Swapping side chains on a minibinder for a death-on-curing toxin

The starting design was a small helical binder that laid its second and third helices against a type II toxin-antitoxin system death-on-curing family toxin from Oerskovia. Both the structures and the binding outcomes described here came from computation, not measurement.

The target sequence: MTRYVTLTEAMAVVDRNSWHVRDLGLLDSVCQRPRARMYDVELYEGLDLKAATIMDSANRLHPLHDGNKRLSLILVHVFYALNGRRLVGDQIEMADFVIEVADTHLPLEKMSEWLDAHTRERRG

The starting binder: SEEEEIEELEEKVEELIRENPKRSSARRFALEIARDLKAVADENPEFYEVPLEILREVIKRNQ

Predicted structure:
Amino acid sequence: MTRYVTLTEAMAVVDRNSWHVRDLGLLDSVCQRPRARMYDVELYEGLDLKAATIMDSANRLHPLHDGNKRLSLILVHVFYALNGRRLVGDQIEMADFVIEVADTHLPLEKMSEWLDAHTRERRG
Amino acid sequence: SEEEEIEELEEKVEELIRENPKRSSARRFALEIARDLKAVADENPEFYEVPLEILREVIKRNQ
């Protein structure tokens, strides 16, 4: 069963960085989007597509005044860890990808492909 | 403890940054990501492995 990032976890990062929440409802929406359903059917099937919605929403909805790109990367790390996976690679490469997402609004499918290439199962 | 190990590795990364400050931007970024994840792990200790792994990777790549 898929586990999802909570608003509490998002706020831990926000509080550590002393970032200012512009809209708490939008921040909650970032956390809730991956579990969205329509007529009992998941809108976003699979971990990579769900992670892509987190990255897309944080950078499109701007729930914070500042720090949305960095927040989105942290939440994706957390999301994968909750589900027995880990995001792998150089952290600068990951930051560059988030910048591309924010600047160009990559389709979720393209984001999912990148994420698939940069995740592995967690060591047990 | 995992918290103690994280603090130990953070200090080691800080030492690597001091030894070569002109090539430190990637190390500083990774350190900050690990610290953000530690803040999440403080709320849910099952996540301490995540910042540990990031810090270990930084040290491994730069030794």

On the binder's second helix, Phe29, Ile33, Leu37 and Val40 covered a largely nonpolar stretch of the target that included Leu73, Ile74, His77 and Val78. Beside them, Glu32 and Asp36 formed salt bridges with the target's Arg16 and Arg70. The third helix added Phe47 against the target's Val78, Ala81 and Leu82, along with glutamates that reached other arginines.

Every swap below was made in the binder, and the partners it touched belong to the target. Each step was compared with the reference, the best design up to that point.

The first step put glutamate in place of Phe29, tyrosine in place of Glu46 and asparagine in place of Arg61, and was predicted to be very harmful. Glu29 gained a salt bridge to Arg70 but gave up the ring's contacts with Leu73, Ile92 and Ala95, while Tyr46 lost the bridge to Arg3. The new charge pair apparently could not cover those losses.

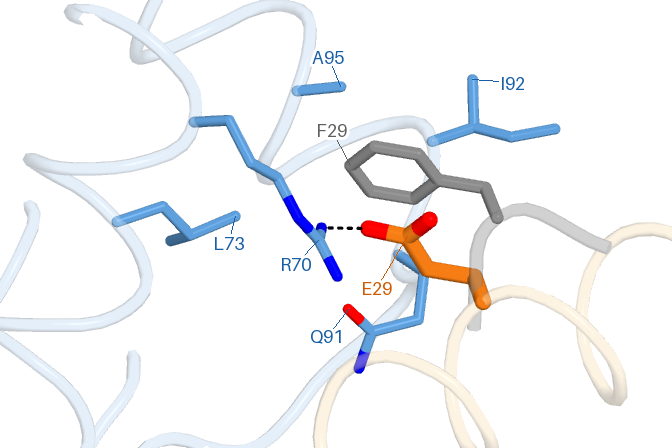
Glutamate in place of Phe29 near the target's Arg70, Leu73, Gln91, Ile92 and Ala95, with the old side chain gray, the new one orange and target residues blue. In every panel, a dashed line is a polar contact in that particular model; the text counts only contacts that most of the models share.

Phenylalanine in place of Ile33, with aspartate in place of Glu53, was also predicted to do great harm. The ring met His77 instead of Ile74, and the binder's Phe29 came away from Ile92 and Ala95. Asp53, perhaps too short, no longer bridged to Arg86.

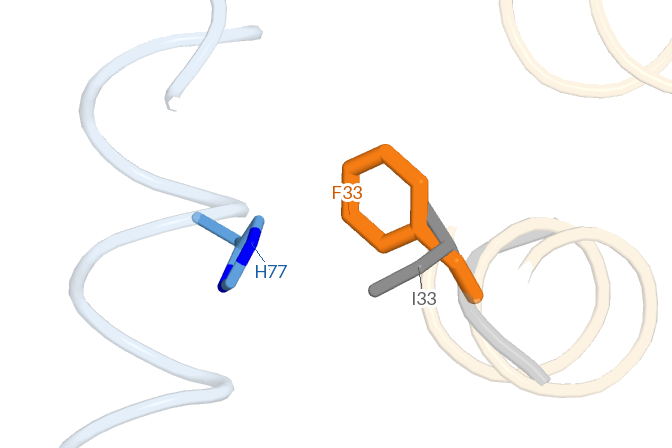
Phenylalanine in place of Ile33 by the target's His77, with the old binder laid onto the new pose.

Next came histidine in place of Arg35 and alanine in place of Glu46, a pair predicted to be severely harmful. The binder could not be placed reliably, so there were no new contacts to read. The swaps removed a like charge beside Arg16, but also the arginine's packing there and the salt bridge to Arg3.

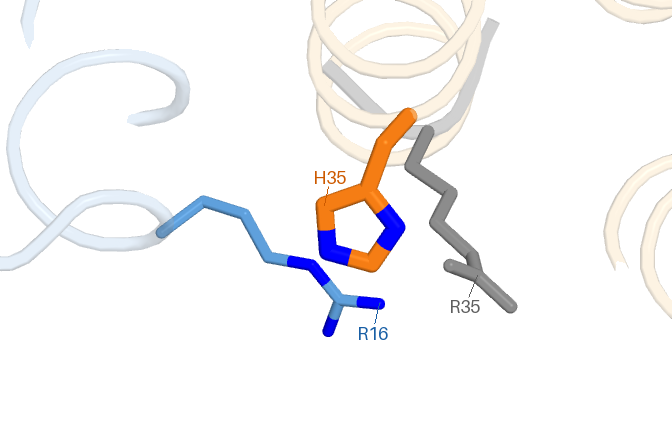
Histidine in place of Arg35 beside the target's Arg16.

Glutamate in place of Leu37 and tyrosine in place of Glu53 were predicted to be very harmful, leaving the binding position uncertain. Leu37 had rested against Ile74 and His77, where burying a charge would probably be costly, and tyrosine could not reproduce the salt bridge to Arg86.

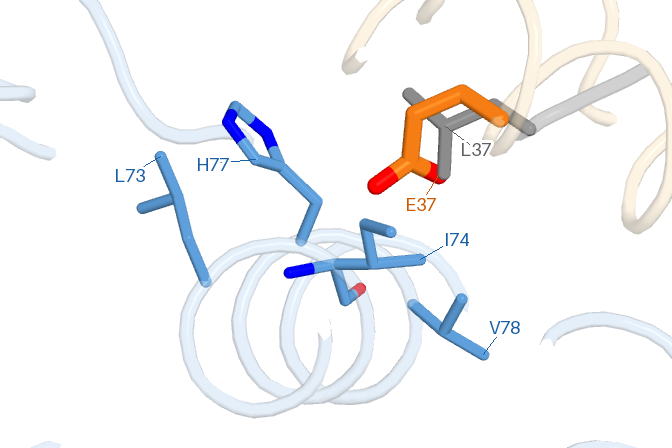
Glutamate in place of Leu37 among the target's Leu73, Ile74, His77 and Val78.

With tyrosine in place of Phe29 and alanine in place of Leu37, the prediction was again strongly harmful, and no dependable complex emerged. Alanine may have left a gap over Ile74 and His77, while tyrosine brought a hydroxyl to the mostly greasy patch around Leu73 and Ile92.

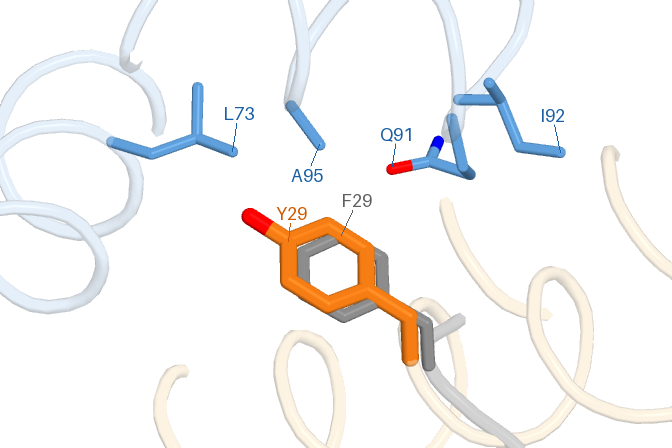
Tyrosine in place of Phe29 near the target's Leu73, Gln91, Ile92 and Ala95.

The sixth step, aspartate in place of Glu46 and arginine in place of Glu53, was predicted to be highly harmful. Asp46 traded the Arg3 bridge for a backbone hydrogen bond with Arg122. Arg53 lay against Arg86, likely turning an attraction into a repulsion.

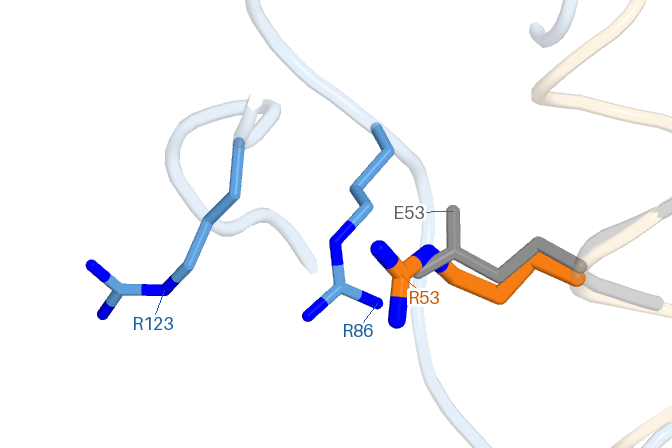
Arginine in place of Glu53 with the target's Arg86 and Arg123.

Tyrosine in place of Leu37, together with glutamate in place of Arg56, was predicted to be very harmful. The model settled on no clear arrangement. Leu37 had touched Ile74 and His77 while Arg56 had no steady partner, but those contacts could not show which swap was responsible.

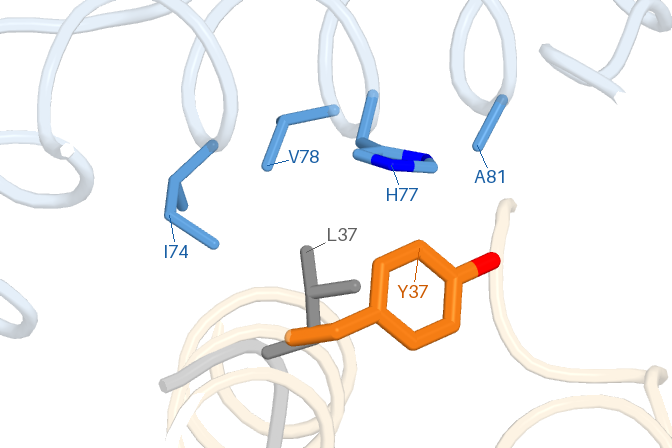
Tyrosine in place of Leu37 near the target's Ile74, His77, Val78 and Ala81, with the variant laid onto the earlier design's pose.

Glutamate in place of Arg35 and leucine in place of Arg61 also drew a strongly harmful prediction, with no trustworthy placement. An acid might have been expected to suit the nearby Arg16, and Arg61 had only grazed Gly89 and Asp90, so the contacts left this result unexplained.

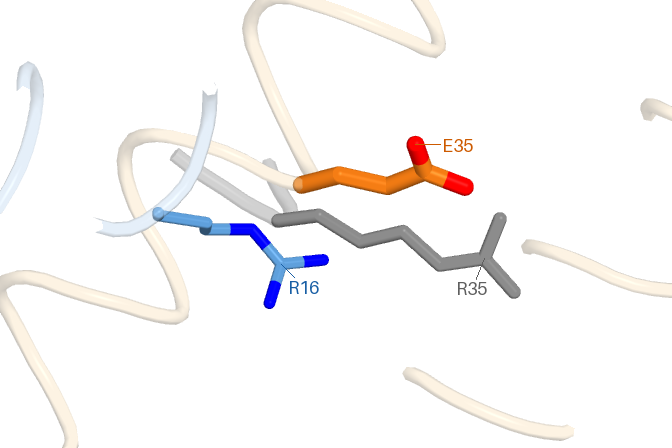
Glutamate in place of Arg35 next to the target's Arg16.

Valine in place of Glu46 and lysine in place of Arg61 were predicted to be very harmful. Lys61 found a salt bridge with Asp90, but the Arg3 bridge disappeared. The binder's Phe29 and Ile54 also both lost Gln91, suggesting that the helices had shifted.

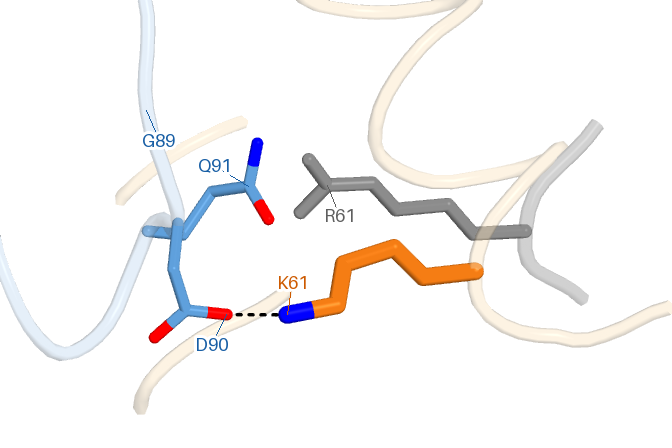
Lysine in place of Arg61 near the target's Gly89, Asp90 and Gln91.

The tenth step placed glutamate at Ala39 and aspartate at Glu46. It was predicted to be severely harmful, and the binder's position became unclear. Ala39 had sat against Arg16, where a longer, charged side chain may have fitted poorly, though the shortened acid at 46 could also have mattered.

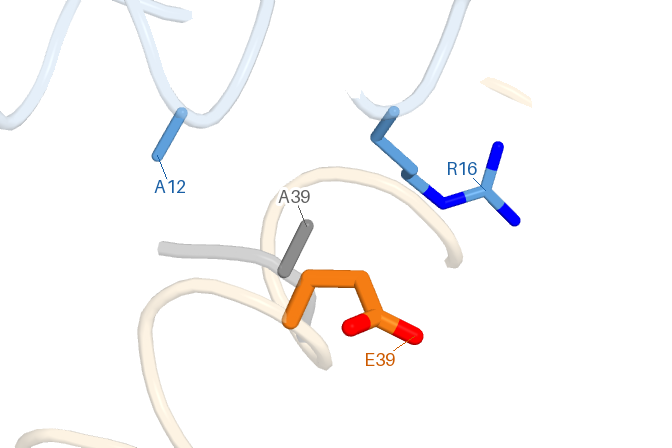
Glutamate in place of Ala39 by the target's Ala12 and Arg16.

For tryptophan in place of Phe29 and leucine in place of Ala39, the predicted harm was large. Trp29 touched Arg70, Leu73 and Ala95, and Leu39 still met Arg16. However, the binder's Leu37, Val40 and Phe47 lost Ile74, Glu9 and Val78 respectively, as though the added bulk had propped the interface open.

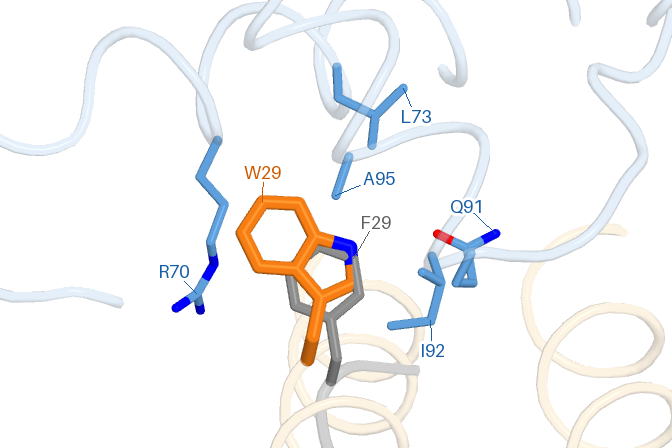
Tryptophan in place of Phe29 among the target's Arg70, Leu73, Gln91, Ile92 and Ala95.

Proline in place of Asp36, valine in place of Ile54 and methionine in place of Arg61 were together predicted to be very harmful, with no convincing bound position. Proline tends to disrupt helices, and it could make neither Asp36's hydrogen bond to Asn17 nor its bridges to Arg16 and Arg70.

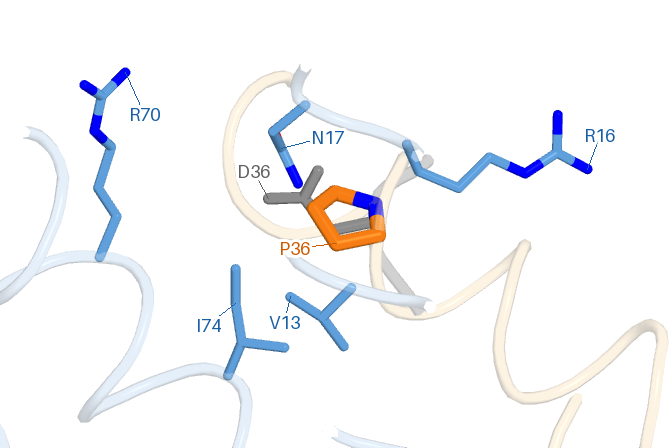
Proline in place of Asp36 near the target's Val13, Arg16, Asn17, Arg70 and Ile74.

Leucine in place of Glu43, with valine in place of Ile54, was predicted to be helpful. Glu43 had only brushed Ala12, whereas leucine nestled against Thr8, Glu9 and Ala12. It plausibly extended the nonpolar contact while removing an acid near Glu9. Val54 kept the contact with Gln91. Both swaps went into the new reference.

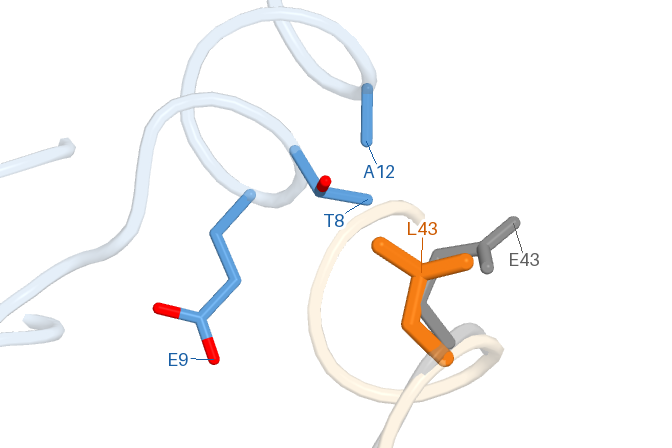
Leucine in place of Glu43 against the target's Thr8, Glu9 and Ala12.

Serine in place of Glu32, valine in place of Asp36 and tyrosine in place of Glu49 were predicted to be strongly harmful, and the complex could not be modelled with confidence. Glu49 had hardly touched Arg122. The likelier cause was losing both acids facing Arg16 and Arg70, along with the hydrogen bond to Asn17.

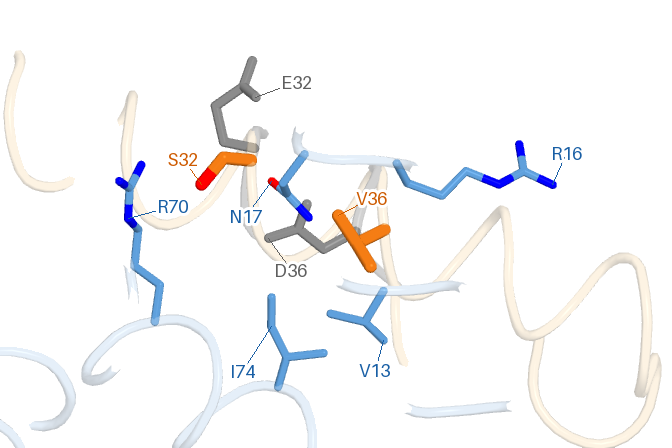
Valine in place of Asp36 and serine in place of Glu32 near the target's Val13, Arg16, Asn17, Arg70 and Ile74.

Aspartate in place of Glu32 and threonine in place of Val54 were predicted to be harmful. Asp32 kept the charge but seemingly lacked the reach, losing the bridges to Arg16 and Arg70. The more polar Thr54 had no lasting contact with Gln91.

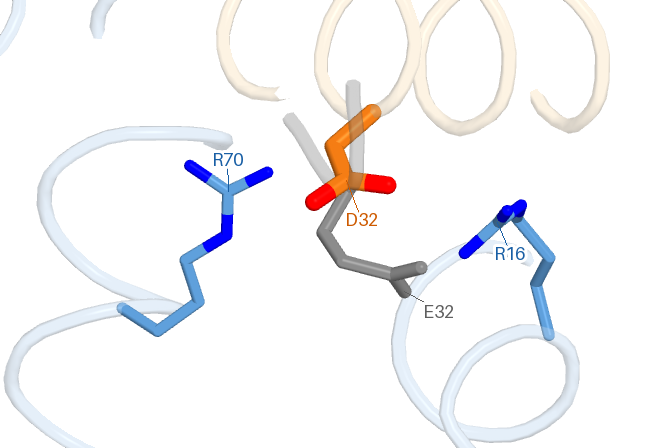
Aspartate in place of Glu32 with the target's Arg16 and Arg70.

The sixteenth step put asparagine in place of Asp36 and tyrosine in place of Leu37, and was predicted to be helpful. Asn36 gave up the salt bridges but kept the hydrogen bond to Asn17 and the contact with Ile74. Tyr37 spread across His77, Val78 and Ala81, and the binder's Phe29 and Ile33 now met His77 too. Broader packing may have outweighed the lost charge. The same tyrosine had fared badly alongside Glu56, so its value apparently depended on the surrounding sequence. This design became the reference.

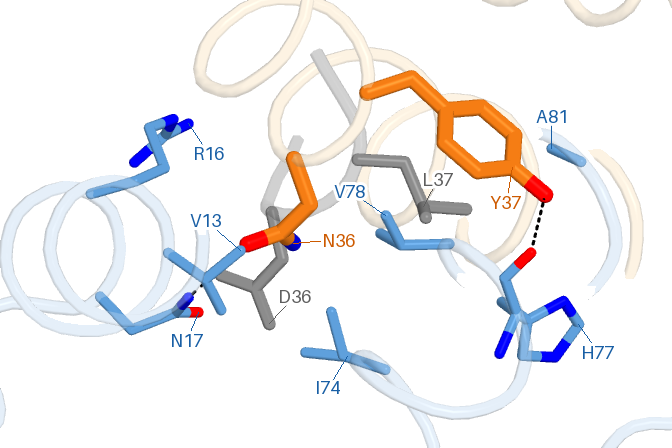
Asparagine in place of Asp36 and tyrosine in place of Leu37 with the target's Val13, Arg16, Asn17, Ile74, His77, Val78 and Ala81.

Leucine in place of both Phe29 and Ile33, plus phenylalanine in place of Leu43, was predicted to be harmless but no real gain. Leu29 kept Gln91 and lost His77, Leu33 stayed on His77, and Phe43 kept Thr8 while exchanging Glu9 for Ala12. These nonpolar exchanges seemed to balance out, and none was carried forward.

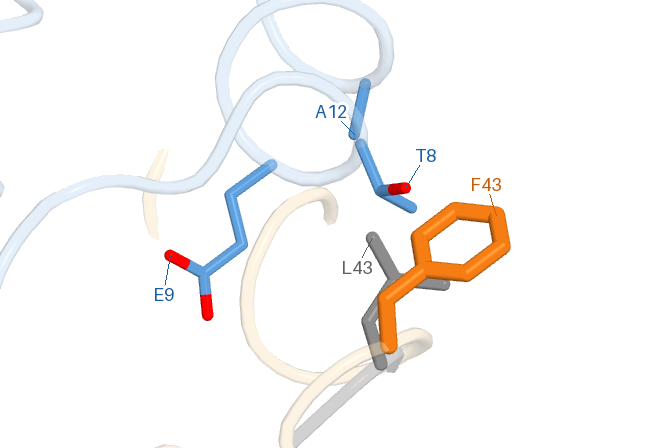
Phenylalanine in place of Leu43 by the target's Thr8, Glu9 and Ala12.

Serine in place of Phe29, lysine in place of Glu53 and methionine in place of Glu57 were predicted to be harmful. Ser29 hydrogen-bonded to Gln91, and Lys53 to the backbone of Arg123 and Gly124. That was probably poor compensation for losing the ring against His77, Glu53's bridge to Arg122 and Glu57's bridges to Arg86 and Arg120.

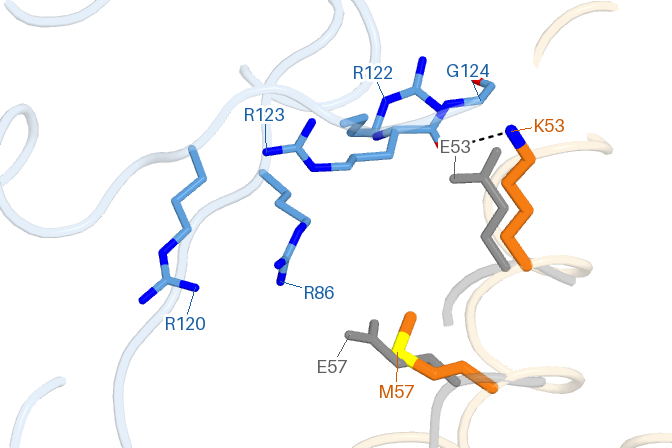
Lysine in place of Glu53 and methionine in place of Glu57 near the target's Arg86, Arg120, Arg122, Arg123 and Gly124.

Glycine in place of Ser25, asparagine in place of Ala26 and leucine in place of Val54 were predicted to be helpful. Gly25, like the serine, only skimmed Gln91. But Ala26 and Val54 had lacked steady partners, whereas Asn26 touched Asp90 and hydrogen-bonded to the Gln91 backbone, and Leu54 reached Arg86. The binder's Phe29 also picked up Arg70 and Leu73. The added reach probably helped, though no swap was tested alone. All three were kept.

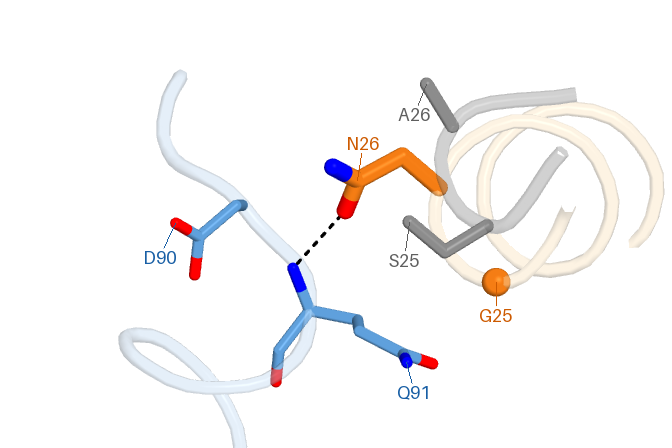
Asparagine in place of Ala26 and glycine in place of Ser25 beside the target's Asp90 and Gln91.

That design was the best overall, with a confidently modelled interface and a far better prediction than the start. It carried Gly25, Asn26, Asn36, Tyr37, Leu43 and Leu54.

The final binder: SEEEEIEELEEKVEELIRENPKRSGNRRFALEIARNYKAVADLNPEFYEVPLELLREVIKRNQ

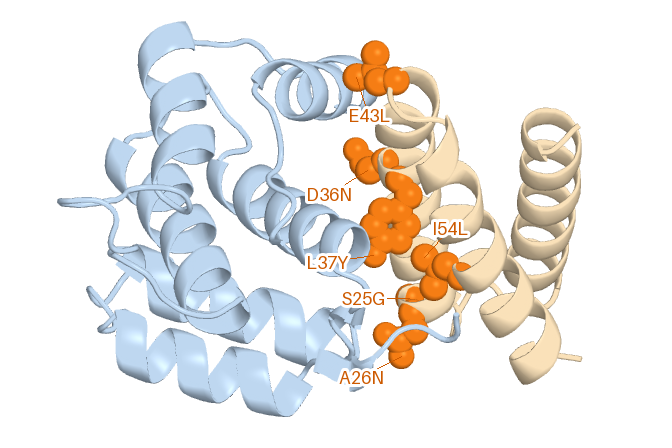
The final complex, with the target pale blue, the binder pale orange and the side chains that differ from the start as orange spheres.

Against this target, the predictions favored a nonpolar and aromatic core at binder positions 29, 33, 37, 40 and 47, covering the target's helix from Leu73 to Leu82, and extended by leucine or phenylalanine at 43 near Thr8. Tyrosine suited position 37 in the company of Asn36. Around this core they favored a side chain at 36 able to hydrogen-bond to Asn17, asparagine at 26 for the Gln91 backbone, leucine at 54 against Arg86, and full-length glutamates at 32, 53 and 57 facing the target's arginines.

Since swaps always came in groups, the warnings apply to combinations. The predictions went against designs that put charged or small residues at 29 or 37, tyrosine or tryptophan at 29, phenylalanine at 33, larger side chains at 39, or proline or valine at 36. They also disfavored those that replaced Arg35 or Glu46, or that shortened, neutralized or reversed the acids facing the target's Arg70, Arg86 and Arg120.